Scientist: The target is Filamin-A from flatworms (Platyhelminthes), possibly a single domain: MVTGPQRSMGYSQADAVTCSGAGLTQAYIGATNSFTVNAQNAGNDVLYVGVSGPVVPCEEVNIKHLGDNLFGVQYSVRDRGRHYIMVKWGETHIPGSPFIVDVI

The starting nanobody, numbered sequentially along its chain, is: QVQLVESGGGLVQVGGSLRLSCVVSGSNVRLLIMGWYRQAPGKRREMVADITSDGRTRYAGSVKGRFTISRDNAKKTSYLQMNNVKPEDTGVYYCRLISDDDYWGQGTQVTVSS

A model of the two together, with the target as the first chain:
């Protein structure tokens, strides 16, 4: 792990990534559930998003680049119950990940 | 590197009990969510139980009240206590660790016989 604030330029800044959108707090079967990931101040890395449901381990997720390290995320769920939404910048979970979303 | 080692599987009679264990090996691994899934012949792999780092649990409806998940963070271990087992509980049980990566064990067979 690269050490704290004295690191050289170019390190991943997962703690600078933010997320927003209704899909981080609630989700519905049969709907397109969505949120936005803002990594504009987080350096250059790769966005990973995973959704784990209460029956199946993985749900379908689509990520679109909106430019300038801004991403639109859409996901589907098939079962009622607790889902985990994992959002990582490179190898590191962003603040708040895994997010918990209860599907009603 | 991270490895998940399952133990405790085998043959158990209907109504009996069995305890599965999953030990996580490797350094610098965050134990975010530890869980168990199972796969019966001809069916997809499905969640049985999991537990978050702060102790919140999920259970499949078919095992609620009969199975208990727990974890020992000092030993990097999750446990699945299976009580009052039924023929429908037969399958391969896989431990899962949600960490910075998503890890799976090799699976252990549980066979419930009458």
């Amino acid at each position: 792990m690269v050490t704290g604030p004295q690191r050289s330029m170019g390190y991943s800044q997962a703690d600078a990534v933010t997320c927003s959108g209704a899909g981080l707090t609630q989700a519905y079967i049969g709907a397109t559930n969505s949120f936005t990931v803002n990594a504009q101040n987080a350096g250059n890395d790769v966005l990973y998003v995973g959704v784990s449901g209460p029956v199946v381990p993985c749900e379908e997720v689509n990520i679109k680049h909106l430019g300038d390290n801004l991403f639109g995320v859409q996901y589907s769920v098939r079962d009622r119950g607790r889902h985990y939404i994992m959002v990582k910048w490179g190898e590191t979970h962003i603040p708040g990940s895994p997010f918990i979303v209860d599907v009603i | 590197q991270v490895q998940l080692v399952e133990s405790g599987g085998g043959l158990v009679q209907v109504g009996g009990s069995l305890r599965l264990s999953c030990v996580v090996s490797g350094s610098n691994v965050r134990l975010l969510i530890m869980g168990w899934y199972r796969q019966a012949p001809g069916k997809r792999r499905e969640m049985v139980a999991d537990i978050t780092s702060d102790g919140r649990t999920r259970y499949a409806g078919s095992v609620k009240g009969r199975f208990t998940i727990s974890r020992d963070n000092a030993k990097k271990t999750s446990y699945l206590q299976m009580n009052n087992v039924k023929p429908e509980d037969t399958g391969v049980y896989y431990c899962r660790l949600i960490s910075d990566d998503d890890y799976w064990g090799q699976g252990t067979q549980v066979t419930v016989s009458s």

Colleague: All structures and binding changes here are computed predictions, unconfirmed by measurement.

Scientist: Does D100N leave binding increased, decreased or unchanged?

Colleague: Decreased, by prediction. The binder's Asp100, in CDR3, hydrogen-bonds through its backbone to the target's Lys88. Asparagine has a similar shape but no charge, and the complex cannot be modelled reliably. Attraction to the lysine may matter, since a backbone bond alone should survive this swap.

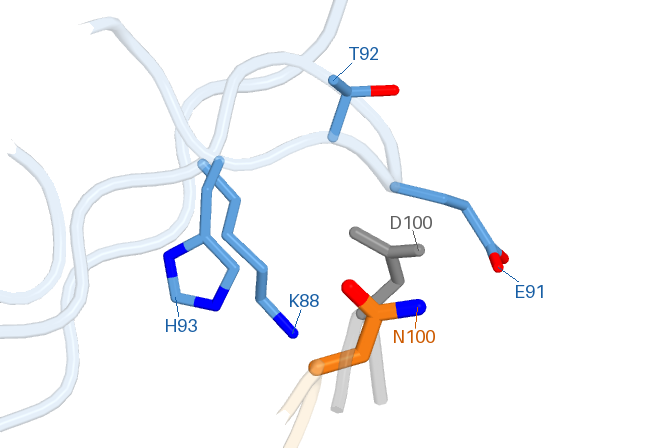
D100N near the target's Lys88 and His93, with the old side chain gray, the new one orange and target residues blue. Dashes in these pictures mark polar contacts in a single prediction; the description keeps to bonds found in a majority of the models.

Scientist: Does T52W weaken or strengthen the association?

Colleague: It is predicted to weaken it. The binder's Thr52, in CDR2, rests against the target's Tyr84. Tryptophan may be too bulky there, though its placement is uncertain.

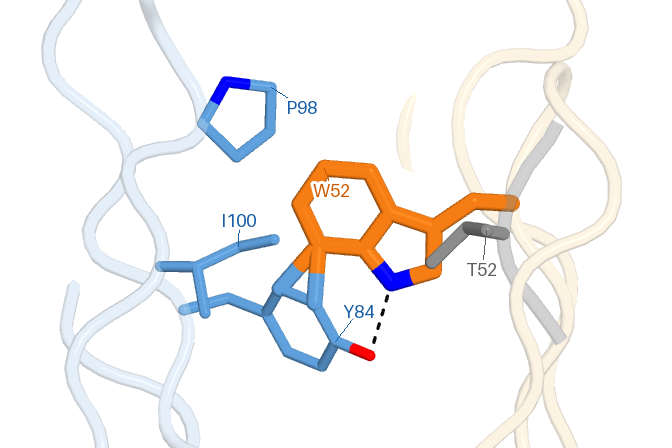
T52W with the target's Tyr84, Pro98 and Ile100.

Scientist: Say whether I33L raises binding.

Colleague: It doesn't; predicted binding falls. The binder's Ile33, in CDR1, lies against the target's Tyr84 and Pro98. Leucine is just as hydrophobic but branches differently, and no dependable pose emerges, which suggests that shape matters here.

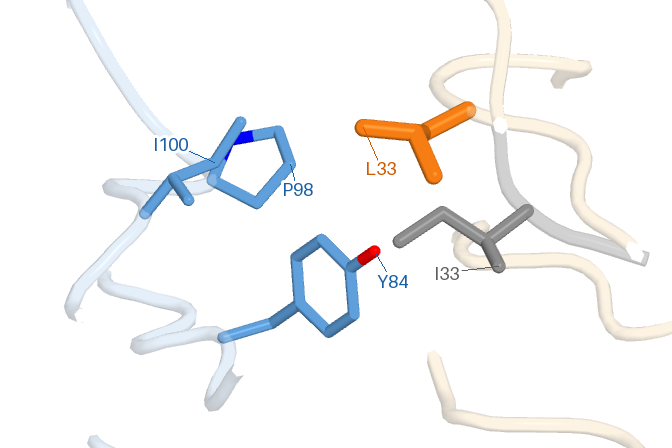
I33L with the target's Tyr84, Pro98 and Ile100.

Scientist: Tell me whether D100K affects binding.

Colleague: It seems to: modelled binding weakens. It puts a positive charge where the binder's aspartate meets the target's Lys88. Repulsion is plausible, but the structure is too uncertain to show it.

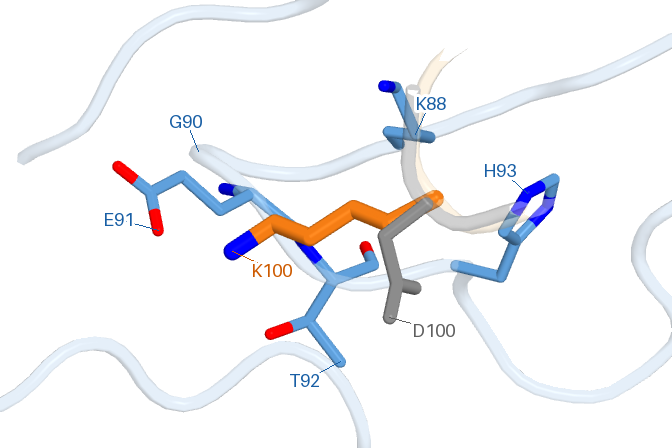
D100K laid onto the earlier pose, near the target's Lys88 and Glu91.

Scientist: How would you classify D50L, R96Y and D101A together?

Colleague: As a predicted decrease. The binder's Asp50, in CDR2, hydrogen-bonds to the target's Tyr84. In CDR3, Arg96 bonds to the target's Ser52 and Pro57 backbone, and Asp101 forms a salt bridge with the target's Lys88. All three charges disappear and the pose becomes unreliable, so no single substitution can be blamed.

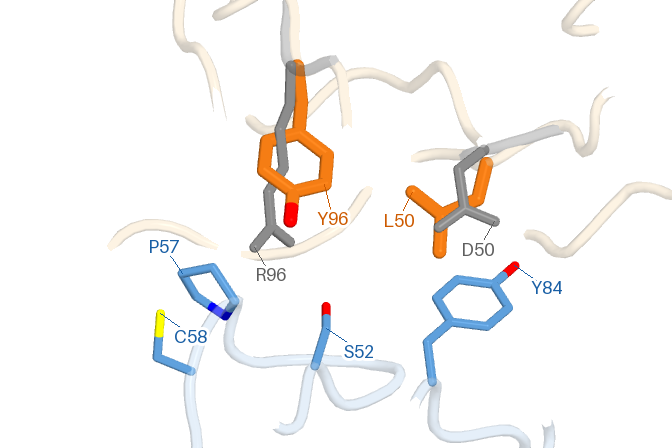
D50L and R96Y laid onto the earlier pose, with the target's Ser52, Pro57 and Tyr84.

Scientist: Is the association stronger or weaker with L32E?

Colleague: Weaker, in the prediction. The binder's Leu32, in CDR1, sits against the rings of the target's His93 and Pro98. Glutamate gives no trustworthy pose, perhaps because a charge is costly to bury against that surface.

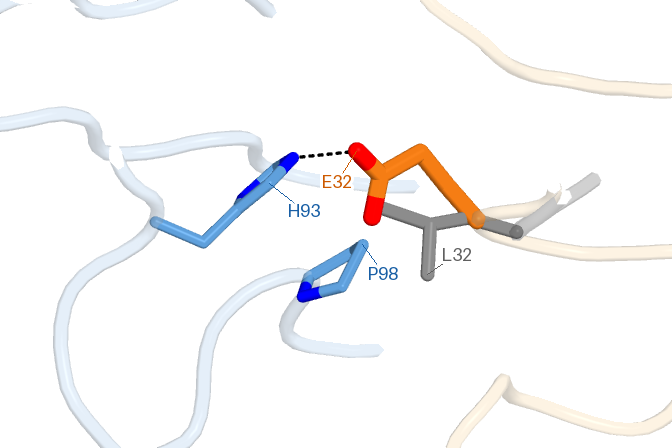
L32E with the target's His93 and Pro98.

Scientist: Does D100P raise binding?

Colleague: No, it is expected to lower it, and the binding arrangement is unclear. Proline removes the charge and backbone NH and restricts the loop, any of which could disturb the binder's bond to the target's Lys88.

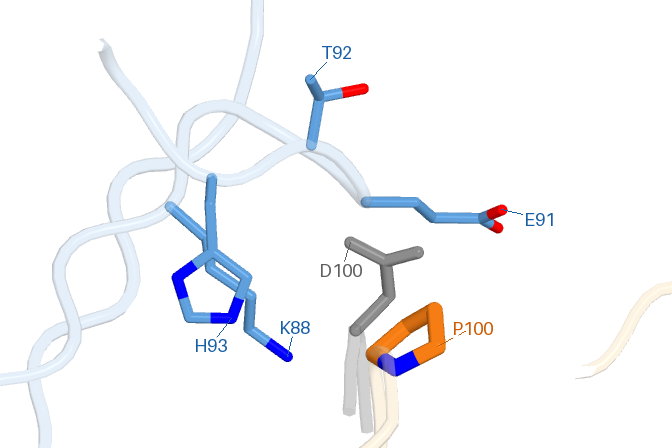
D100P with the target's Lys88, Glu91 and His93.

Scientist: Do L32K, D50K and D100T together affect binding?

Colleague: They seem to: computed binding weakens, with no reliable pose. Lysines replace the binder's leucine beside the target's Pro98 and its aspartate at the target's Tyr84, while threonine removes the acid near the target's Lys88. Their effects can't be separated. The starting design remains the incumbent.

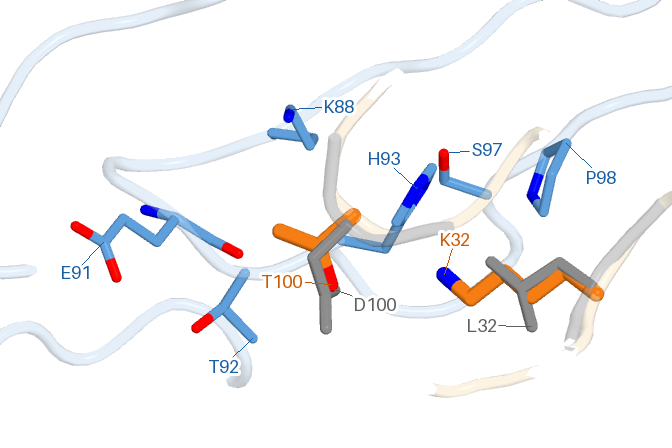
L32K and D100T laid onto the earlier pose, with the target's Lys88, His93 and Pro98.

Scientist: With R58F and I98L, is binding increased, decreased or unchanged?

Colleague: About unchanged, by prediction, although the binder shifts. Its Arg58, in CDR2, hydrogen-bonds to the backbone of the target's Gly53 and Arg82; phenylalanine gives that up and meets the target's Ile100. In CDR3, Leu98 keeps isoleucine's contact with the target's Met86 and adds the target's Tyr84 and Pro98. Gains and losses apparently cancel, and the incumbent stays.

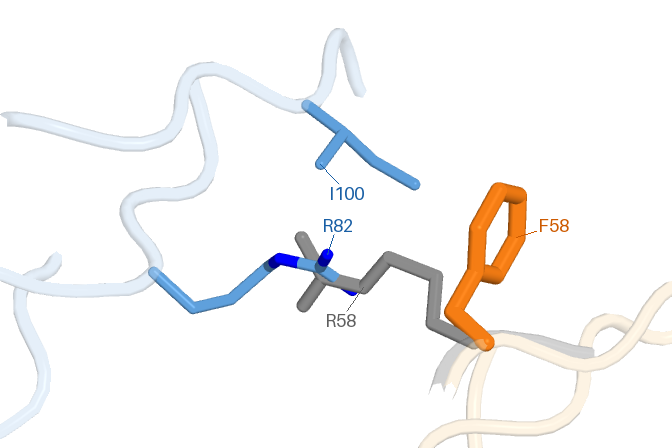
R58F with the target's Arg82 and Ile100, the old binder laid onto the new pose.

Scientist: Do R30Y and R58L weaken or strengthen the association?

Colleague: They are predicted to strengthen it, making this candidate the incumbent. In CDR1, Arg30 only grazes the target's His93, whereas tyrosine lies against it. Leu58 trades arginine's hydrogen bonds for nonpolar contact with the target's Arg82, Tyr84 and Ile100. The binder also shifts: its Leu32 reaches the target's Met86, and its Thr52 and Arg56 engage the target's Pro98, while framework contacts with the target's Pro54 and Pro57 are lost. Neither substitution can take sole credit.

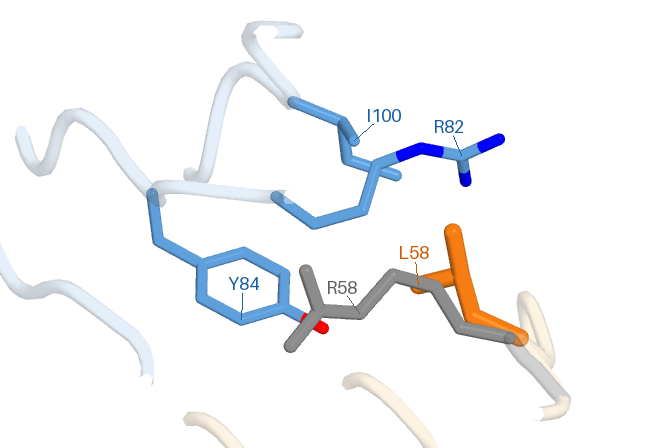
R58L with the target's Arg82, Tyr84 and Ile100, the old binder laid onto the new pose.

Scientist: Say whether L32F raises binding.

Colleague: It doesn't; predicted binding drops sharply. The binder's Leu32 nestles among the target's Met86, His93 and Pro98. Phenylalanine holds no lasting contact, and the binder's Tyr30 loses the target's His93 too. The site probably needs a leucine-like shape as well as hydrophobicity.

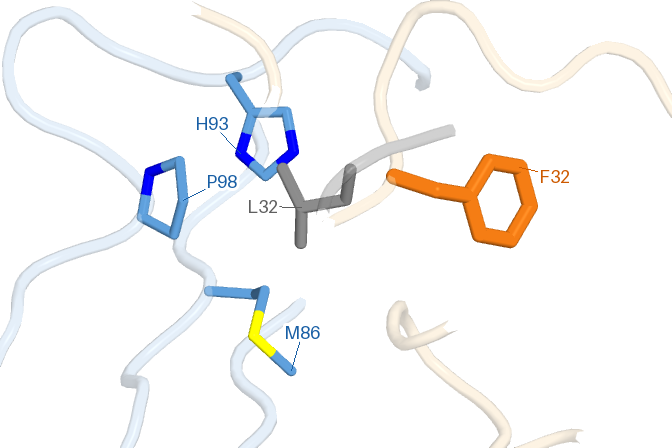
L32F with the target's Met86, His93 and Pro98.

Scientist: Tell me whether L58G affects binding.

Colleague: It seems to: modelled binding improves, and this becomes the incumbent. Glycine gives up leucine's contacts and hardly reaches the target's Arg82, but the binder's Asp50 gains a salt bridge to that arginine. Removing the side chain may let the charges approach.

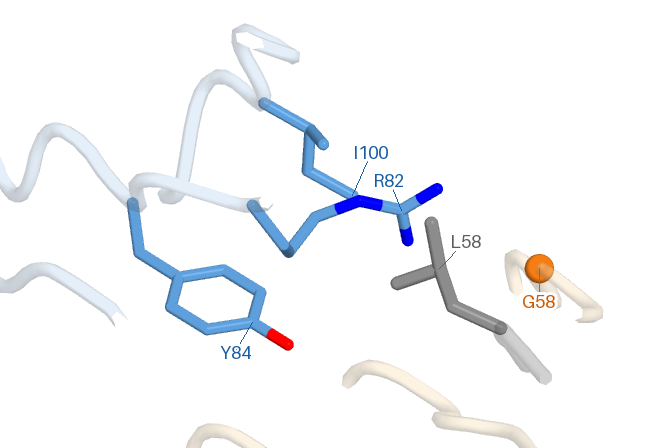
L58G with the target's Arg82, Tyr84 and Ile100.

Scientist: Classify the effect of D100F.

Colleague: Binding is predicted to increase, so it is carried forward. In the incumbent, the binder's Asp100 forms a salt bridge with the target's Lys88. Phenylalanine instead spreads across the target's Tyr48, Val49, Gly50, Met86, Lys88 and His93. Covering that largely nonpolar patch seems to outweigh losing the charge. Asparagine, lysine and proline offer no such ring, though they appear in a different background.

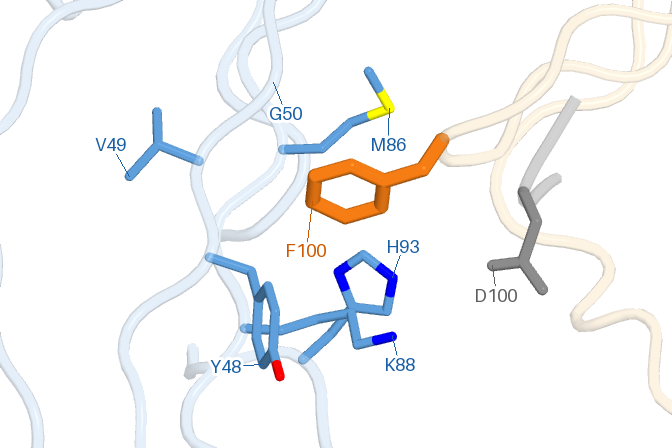
D100F with the target's Tyr48, Val49, Gly50, Met86, Lys88 and His93.

Scientist: Does G58L weaken or strengthen the association?

Colleague: It weakens it in the prediction. Leucine regains the target's Arg82, Tyr84 and Ile100, but the binder's Asp50 loses its salt bridge to that arginine, and the binder's Met47 loses contact with it too. The bridge appears to be worth more than leucine's contacts.

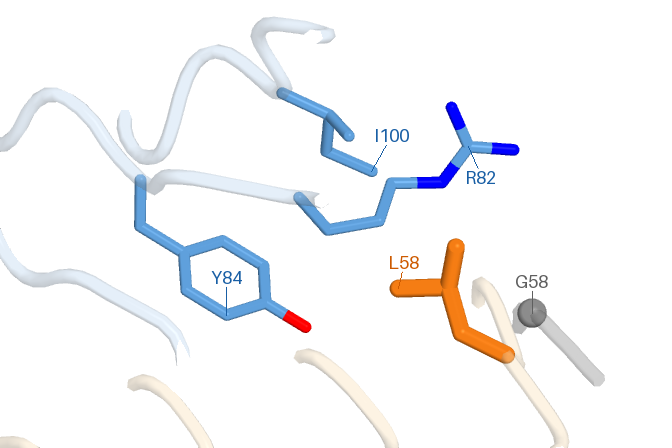
G58L with the target's Arg82, Tyr84 and Ile100.

Scientist: Do D50E, G58L and S99D together raise binding?

Colleague: They do, by prediction, and this candidate becomes the incumbent. The binder's Glu50 keeps the salt bridge to the target's Arg82 and the hydrogen bond to its Tyr84, even with Leu58 back in place. In CDR3, Ser99 only brushes the target's Met86, while Asp99 hydrogen-bonds to the target's His93. The binder's framework Tyr37 also bonds to the target's Arg82, though the binder's Arg96 now sits near that like charge.

Scientist: Why does leucine fare differently this time?

Colleague: Glutamate is one carbon longer than aspartate, so it may reach the arginine with leucine present. That is an inference, and the binder's Asp99 could also account for the gain.

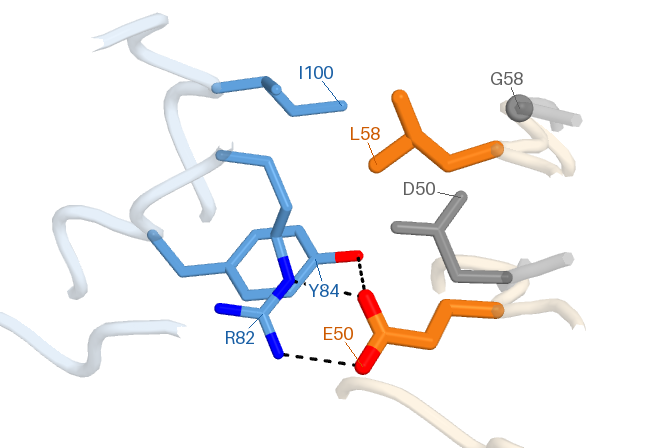
D50E and G58L with the target's Arg82, Tyr84 and Ile100.

Scientist: Tell me whether L32F with F100Y affects binding.

Colleague: It seems to: computed binding weakens greatly, and the pose is unresolved. The binder's Leu32 and Phe100 both touch the target's Met86 and His93, and both grow larger. L32F alone already causes a large predicted loss, so this says little about tyrosine's extra hydroxyl.

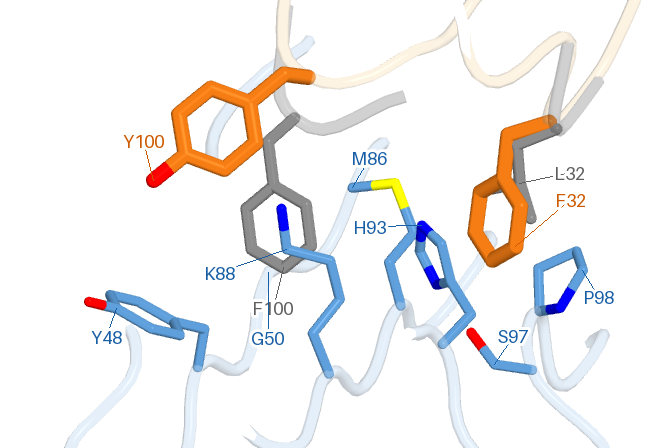
F100Y and L32F laid onto the earlier pose, with the target's Tyr48, Met86, His93 and Pro98.

Scientist: How do you classify E50M with D99Q?

Colleague: As a large predicted decrease, without a credible pose. Methionine cannot reproduce the binder's salt bridge to the target's Arg82 or its hydrogen bond to the target's Tyr84. Glutamine replaces the acid at the target's His93 with a longer, neutral group. Either could be responsible.

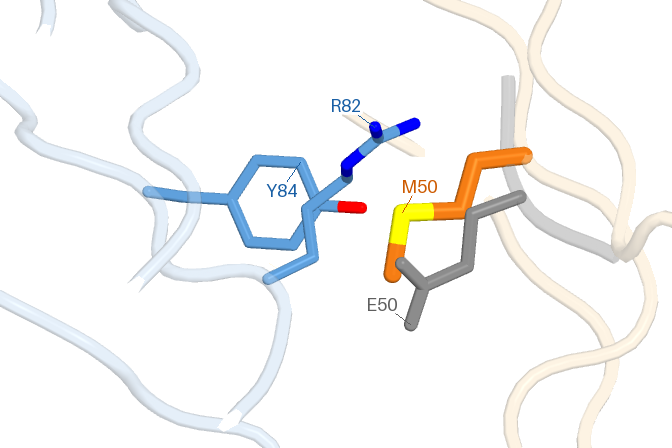
E50M with the target's Arg82 and Tyr84.

Scientist: Is the association stronger or weaker with I33M?

Colleague: Much weaker, as modelled. Methionine keeps isoleucine's contact with the target's Tyr84 but loses the target's Pro98. The binder's Leu58 also loses that tyrosine, and its Tyr37 no longer bonds to the target's Arg82, despite some new contacts elsewhere. Together with I33L, this suggests that isoleucine's branch near the backbone is important to the fit.

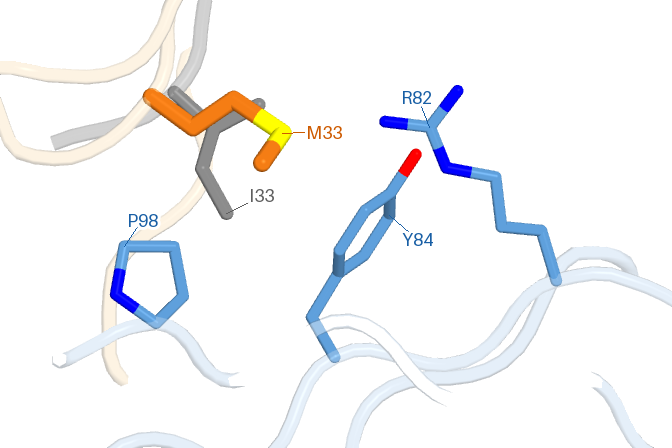
I33M with the target's Arg82, Tyr84 and Pro98.

Scientist: Say whether I33L, R56K and D99S together raise binding.

Colleague: They don't; predicted binding falls steeply, and no reliable arrangement emerges. Leucine reshapes the contact with the target's Tyr84 and Pro98. Lysine replaces the CDR2 arginine that bonds to that proline's backbone, and serine removes the acid at the target's His93. I33L alone is unfavorable in the starting design, but the blame here can't be divided.

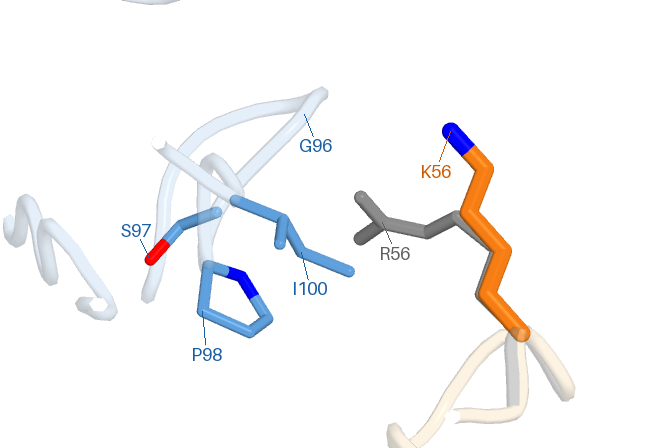
R56K laid onto the earlier pose, with the target's Gly96, Ser97, Pro98 and Ile100.

Scientist: Which design is best overall?

Colleague: The incumbent carrying R30Y, D50E, R58L, S99D and D100F. Its predicted binding is far better than the starting design's, and its interface is modelled with confidence: QVQLVESGGGLVQVGGSLRLSCVVSGSNVYLLIMGWYRQAPGKRREMVAEITSDGRTLYAGSVKGRFTISRDNAKKTSYLQMNNVKPEDTGVYYCRLIDFDDYWGQGTQVTVSS

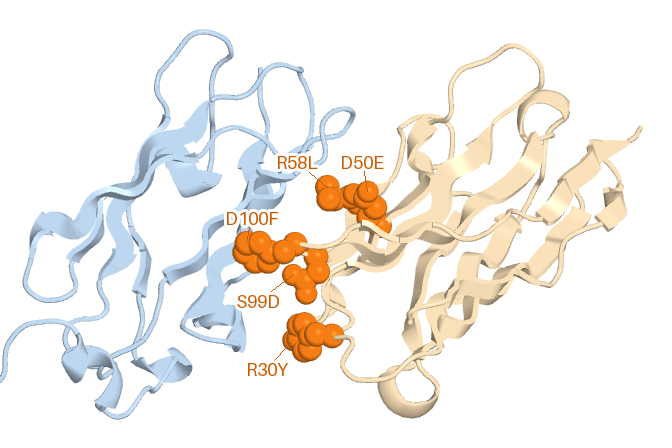
The final complex, with the target pale blue, the binder pale orange and side chains that differ from the start as orange spheres.

Scientist: So what does this target want from a binder?

Colleague: The predictions favor closely fitted nonpolar side chains on its exposed strands and around its Pro98. On the binder, that means Phe100 over the patch around the target's Tyr48 and Met86, Leu32 among the target's Met86, His93 and Pro98, and Ile33 against the target's Tyr84 and Pro98.

They also favor an acid at binder position 50 that reaches the target's Arg82 and Tyr84: aspartate with glycine at 58, or glutamate with leucine. The binder's Tyr30 and Asp99 engage the target's His93, and its Arg56 bonds to the target's Pro98 backbone, although their individual contributions are not isolated.

On the binder, they disfavor glutamate or phenylalanine at 32, leucine or methionine at 33, tryptophan at 52, and asparagine, lysine or proline at 100. Extra nonpolar contact at 58 is also best avoided if it costs the salt bridge to the target's Arg82.